# Editing a minibinder against the At4g03230 bulb-type lectin domain

The target is the bulb-type lectin domain of the G-type lectin S-receptor-like serine/threonine-protein kinase At4g03230 from Arabidopsis thaliana.

Target sequence: FVAVQDSKTLFKGSTLINDSHGETLVSAGQRFELGFFTPNGSSDERRYLGIWFYNLHPLTVVWVANRESPVLDRSCIFTISKDGNLEVIDSKGRVYWDTGVKPSSVSAERMVKLMDNGNLVLISDGNEANVVWQS

Starting binder: DEMKEEARELLKRRVQIAYKYEKDKKMAQSILDFVSMRLNNGDPNYDEEDIKKVIAIVDRLLAKAKSQ

All structures and outcomes here are computed predictions, not measurements.

## Candidate 1: M27I, S30L, I57N

The reference, meaning the best design so far, is initially the starting binder. Its Met27 rests against target Phe53 and Leu56, Ser30 hydrogen-bonds to target Arg31 and touches Phe32, and Ile57 meets target Thr60. Is this variant predicted to be the better binder?

Prediction: No, far worse. It has no reliable pose, so contacts cannot explain the loss.

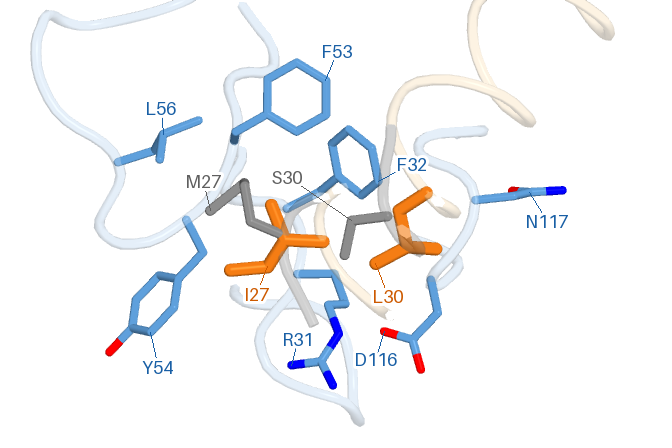
S30L and M27I near target Arg31, Phe32, Phe53 and Leu56, with old side chains gray, new ones orange and target residues blue. Throughout, dashed lines are the polar contacts of just the one model drawn; some don't hold up in repeat predictions, and the text doesn't count them.

## Candidate 2: Q29W, D33S, L61F

Binder Gln29 grazes target Arg31, Asp33 forms a salt bridge with that arginine, and Leu61 touches target Leu56. Would these edits be a step backward?

Prediction: Yes, modelled binding worsens. The pose is uncertain, though removing the negative charge beside target Arg31 is a plausible cost.

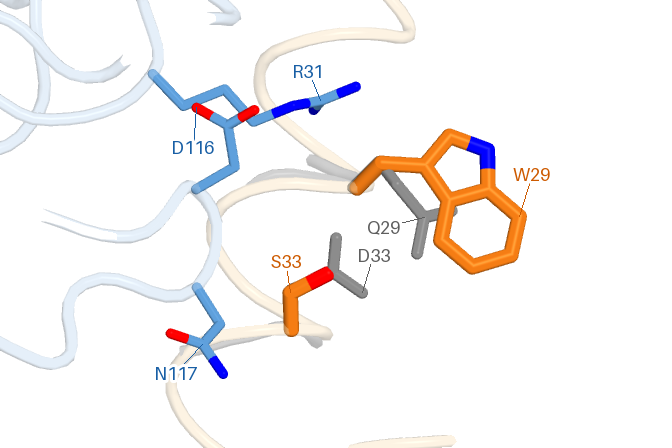
D33S and Q29W near target Arg31 and Asn117.

## Candidate 3: M27H, S30Q, D33W

Binder Met27 lies against target Phe53 and Leu56, while binder Ser30 and Asp33 engage target Arg31. Tighter or looser binding after these edits?

Prediction: Much looser. No dependable pose emerges. Bulkier side chains may crowd target Arg31, and tryptophan cannot replace the salt bridge.

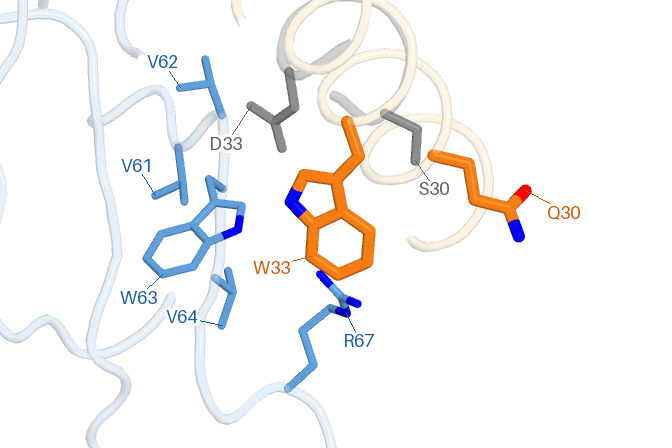
D33W and S30Q near target Val62, Trp63 and Arg67, with the old binder overlaid on the new pose.

## Candidate 4: Q29E, M37S, I57H

Binder Gln29 skims target Arg31, Met37 lies against target Asn117 and Asn119, and Ile57 touches target Thr60. Is the effect on affinity positive, negative or null?

Prediction: Strongly negative. The binder's placement is unresolved, but making two hydrophobic contact residues polar may weaken its packing.

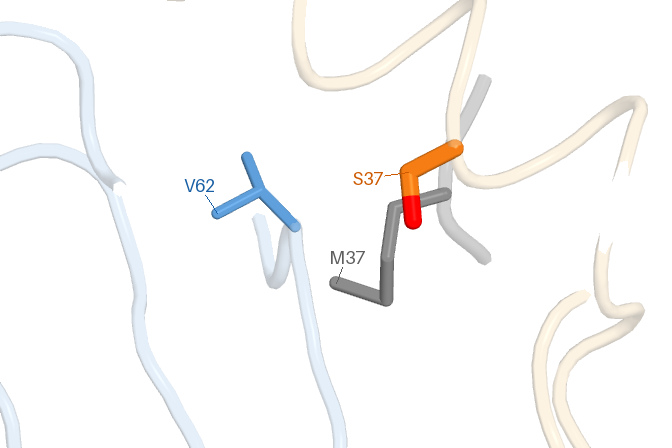
M37S near target Val62, with the old binder overlaid on the new pose.

## Candidate 5: K26Y, M37N, I57T

Binder Lys26 hydrogen-bonds to the backbone of target Gly29, Met37 meets target Asn117 and Asn119, and Ile57 meets target Thr60. Do the edits leave binding intact?

Prediction: No, they impair computed binding. Lost hydrophobic surface could again matter, though there is no trustworthy pose to check.

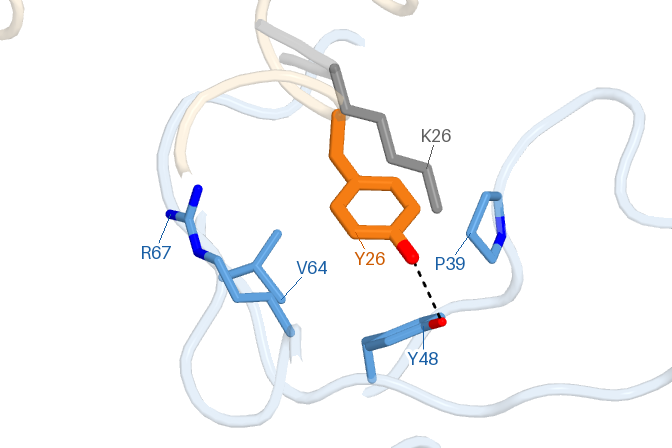
K26Y near target Pro39, Tyr48 and Arg67, with the old binder overlaid on the new pose.

## Candidate 6: K26F, N41Q, R60K

Binder Lys26 bonds to target Gly29. Binder Asn41 only brushes target Asn119 and Gln134, as Arg60 does target His57, Pro58 and Thr60. Good or bad for binding?

Prediction: Bad. Phenylalanine cannot donate lysine's hydrogen bond, but without a settled pose that explanation is tentative.

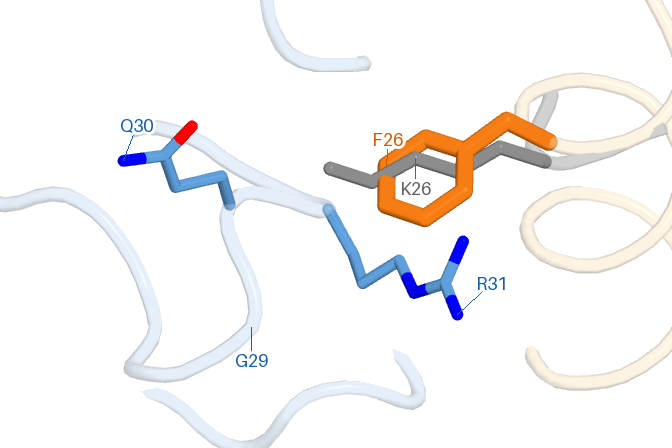
K26F near target Gly29, Gln30 and Arg31.

## Candidate 7: N41R, V54Y, I57L

Binder Asn41 scarcely reaches target Asn119 and Gln134, Val54 has no lasting contact, and Ile57 touches target Thr60. Is this variant predicted to be the better binder?

Prediction: Yes, far better, and it becomes the reference. Binder Arg41 hydrogen-bonds to target Asn119 and the Ser135 backbone and lies along Gln134, while binder Arg38 loses its bond to Ser135. Binder Tyr54 meets target Phe53 and Val62, and Leu57 meets target Phe53 and Leu56. Longer polar reach and fuller hydrophobic coverage probably help, though their contributions cannot be separated.

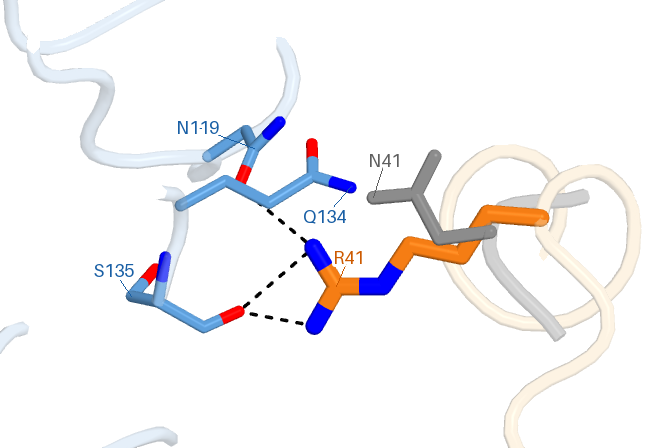
N41R near target Asn119, Gln134 and Ser135.

## Candidate 8: M27I, R38K, K64E

Binder Met27 touches target Phe53 and Leu56, while binder Arg38 and Lys64 have no regular target partner. Would these edits be a step backward?

Prediction: No, a step forward, and all three carry into the reference. Binder Ile27 keeps only target Leu56, Lys26 gains target Gln30, and binder Tyr54 loses target Val62. These shifts do not clearly explain the gain, but M27I, also in candidate 1, is evidently acceptable here.

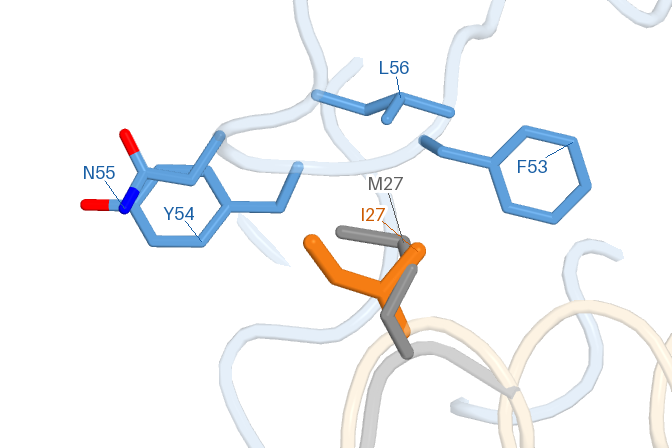
M27I near target Phe53 and Leu56.

## Candidate 9: F34M, R41T, L61F

Binder Phe34 sits against target Phe32, Phe53 and Val62. Binder Arg41 hydrogen-bonds to target Asn119, Gln134 and Ser135, and Leu61 grazes target Leu56. Tighter or looser binding after these edits?

Prediction: Much looser. Binder Met34 keeps the same partners and Phe61 contacts target Leu56, but Thr41 loses the hydrogen bonds, probably because it is too short. Binder Tyr54 and Leu57 also leave target Phe53 and Leu56, respectively.

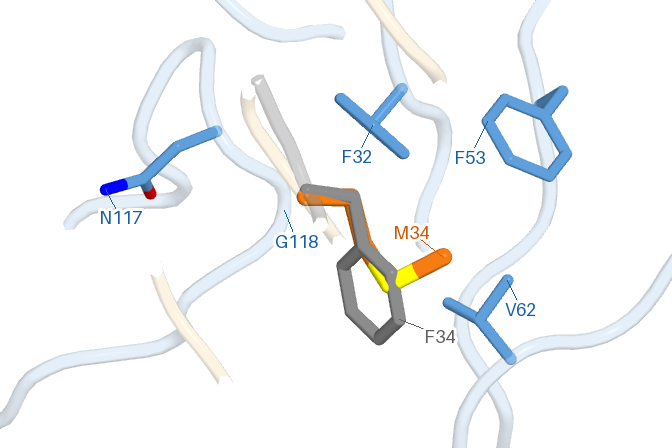
F34M near target Phe32, Phe53 and Val62.

## Candidate 10: Y19K, I27L, S67A

Binder Ile27 touches target Leu56, whereas binder Tyr19 and Ser67 lie outside the interface. Is the effect on affinity positive, negative or null?

Prediction: Essentially null, so the reference stays. Binder Leu27 adds target Phe53, while Lys26 loses target Gln30. This hydrophobic patch seems to accept either isomer.

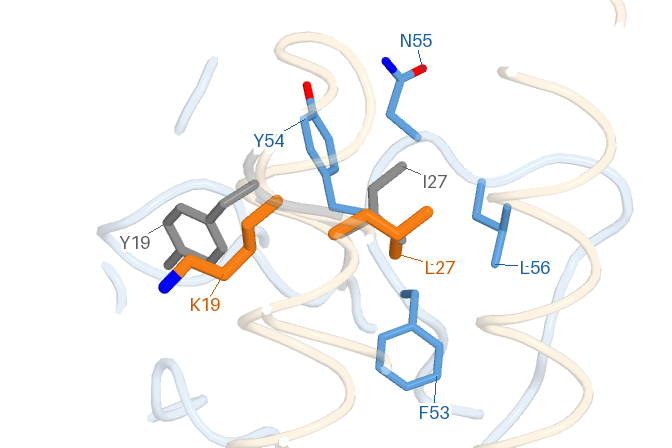
I27L and Y19K, with target Phe53 and Leu56.

## Candidate 11: K23D, R41N, D50E

Binder Arg41 bonds to target Asn119, Gln134 and Ser135. Binder Lys23 and Asp50 make no consistent contact. Do the edits leave binding intact?

Prediction: No, they severely impair modelled binding. Binder Asp23 gains a hydrogen bond to target Asn55, but Asn41 loses the arginine's contacts. Binder Lys26 and Asp33 also lose packing against target Arg31 and Asn117, respectively. Asparagine's shorter reach is the likeliest cause.

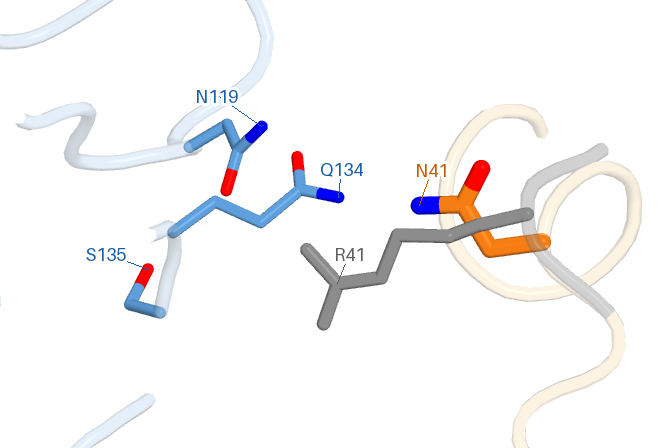
R41N near target Asn119, Gln134 and Ser135.

## Candidate 12: S30V, M37L, R41H

Binder Ser30 nestles against target Arg31, Phe32 and Phe53. Binder Met37 touches target Asn117 and Asn119, and Arg41 bonds to target Asn119, Gln134 and Ser135. Good or bad for binding?

Prediction: Very bad. Binder Val30 keeps its neighbours, Leu37 loses target Asn119, and His41 has no stable contact. Together with candidates 9 and 11, this suggests that arginine's length and hydrogen-bond donors matter, although none changes it alone.

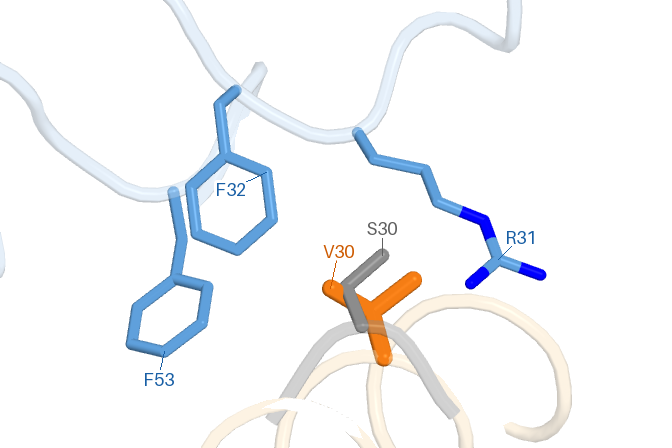
S30V near target Arg31, Phe32 and Phe53.

## Candidate 13: E22V, I27L, A28L

Binder Ile27 touches target Leu56, while binder Glu22 and Ala28 lack regular target contacts. Is this variant predicted to be the better binder?

Prediction: Yes, slightly, and it becomes the reference. Binder Leu27 adds target Phe53 and binder Tyr54 regains target Val62, while Phe34 loses target Phe53 and Lys26 loses target Gln30. Binder Val22 and Leu28 stay off the interface. Since candidate 10 included I27L without a gain, the cause is unclear.

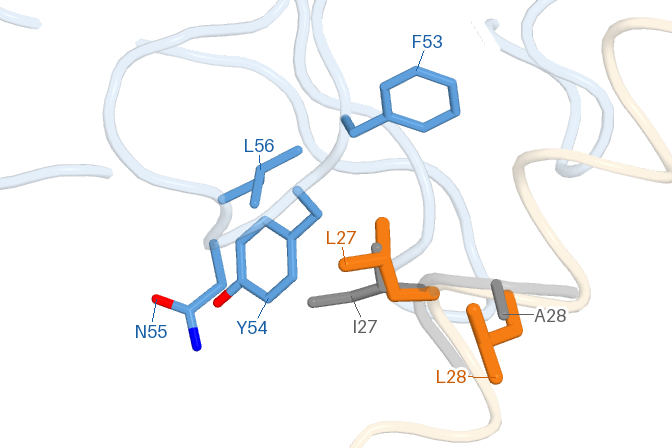
I27L and A28L, with target Phe53 and Leu56.

## Candidate 14: Q16K, D47T, S67A

Binder Gln16, Asp47 and Ser67 make no sustained contact with the target. Would these edits be a step backward?

Prediction: No, more like standing still, and the reference stays. The new residues also sit outside the interface, which probably explains why little changes despite added contacts elsewhere.

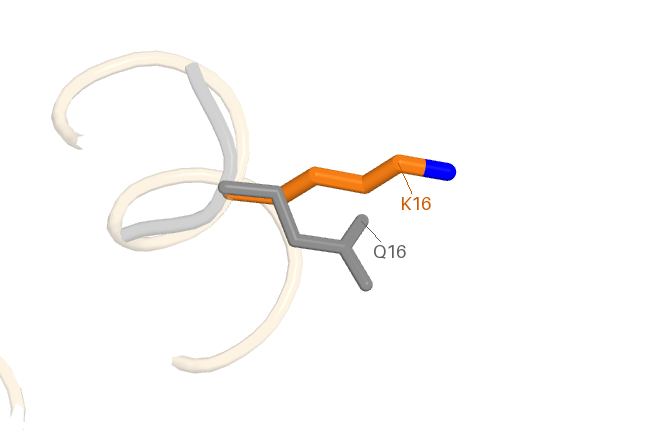
Q16K, with no target residue close enough to draw.

## Candidate 15: K26D, I31L, F34V

Binder Lys26 bonds to target Gly29 and leans on Arg31. Binder Ile31 touches target Phe53, and Phe34 covers target Phe32 and Val62. Tighter or looser binding after these edits?

Prediction: Much looser. Binder Leu31 and Val34 keep their partners. Binder Asp26 trades the Gly29 bond for a salt bridge to target Arg31, which loses its hydrogen bonds to binder Gln29 and Ser30. Valine may fill the hydrophobic site poorly, but the contacts single out no edit.

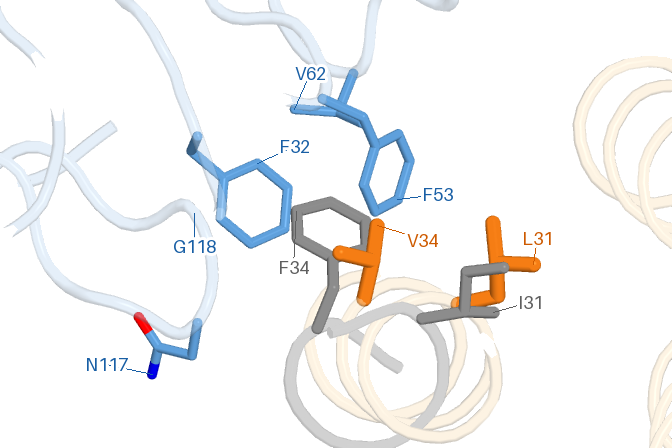
F34V and I31L near target Phe32, Phe53 and Val62.

## Candidate 16: D33Q, Y54W, L57V

Binder Asp33 pairs with target Arg31 and touches Asn117. Binder Tyr54 covers target Phe53 and Val62, and Leu57 meets target Leu56. Is the effect on affinity positive, negative or null?

Prediction: Strongly negative. Binder Trp54 adds target Thr60, but Gln33 loses the salt bridge and Val57 hardly reaches target Leu56. Lost charge pairing and thinner packing probably outweigh the larger ring's added contact.

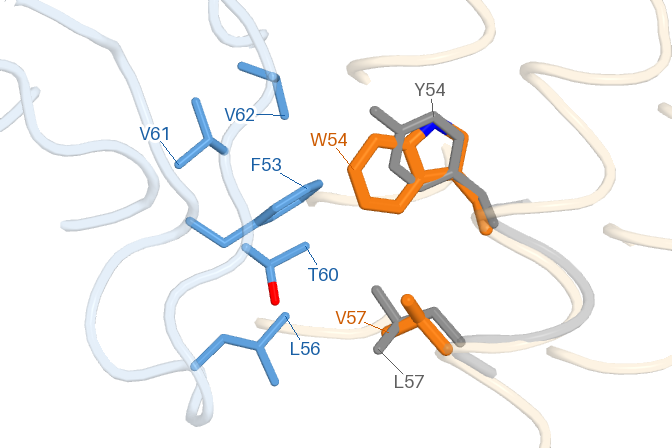
Y54W and L57V near target Phe53, Leu56, Thr60 and Val62.

## Candidate 17: K26T, F34L, K38S

Binder Lys26 engages target Gly29 and Arg31, Phe34 covers target Phe32 and Val62, and Lys38 brushes target Ser135. Do the edits leave binding intact?

Prediction: Yes, computed binding is essentially untouched, and the reference stays. Binder Leu34 contacts target Phe32, Phe53 and Val62, suggesting that a ring is optional. Binder Thr26 loses the Gly29 bond, and binder Gln29 and Ser30 lose theirs to target Arg31. New hydrogen bonds from binder Arg41 and Arg60 to target Ser135 and His57, respectively, may compensate.

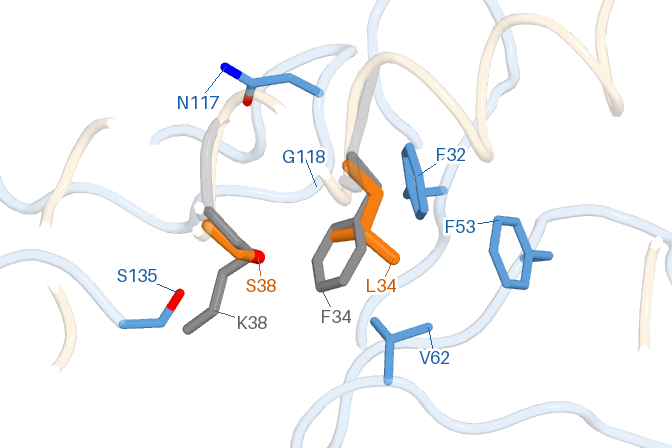
F34L and K38S near target Phe32, Phe53, Val62 and Ser135.

## The final design

Candidate 13 is the overall best, predicted to bind far better than the start. It carries E22V, M27L, A28L, R38K, N41R, V54Y, I57L and K64E.

Final sequence: DEMKEEARELLKRRVQIAYKYVKDKKLLQSILDFVSMKLNRGDPNYDEEDIKKYIALVDRLLAEAKSQ

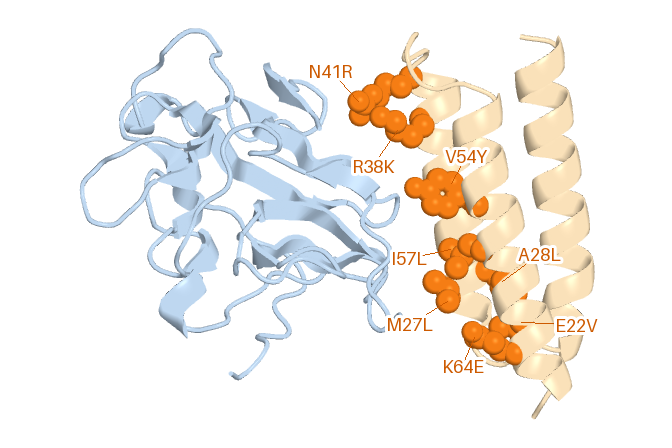
The final complex, with the target pale blue, the binder pale orange and side chains that differ from the start as orange spheres.

## What this target wants from a binder

The predictions favor hydrophobic cover over target Phe32, Phe53, Leu56 and Val62, flanked by polar contacts. Because edits come in groups, each preference is an inference.

The binder's second helix supplies that cover through leucine or isoleucine at 27, Ile31, and phenylalanine or leucine at 34. Its third helix adds Tyr54 and Leu57. On one flank, the predictions favor a small Ser30 and an acidic Asp33 beside target Arg31, while binder Lys26 appears replaceable by threonine. On the other, they favor Met37 against target Asn117 and Asn119, and the long hydrogen-bond donor Arg41 reaching target Asn119, Gln134 and Ser135.

On the binder, they argue against shortening Arg41, neutralizing Asp33, adding bulk at 30, making 37 or 57 polar, and possibly shrinking 34 or 57 to valine.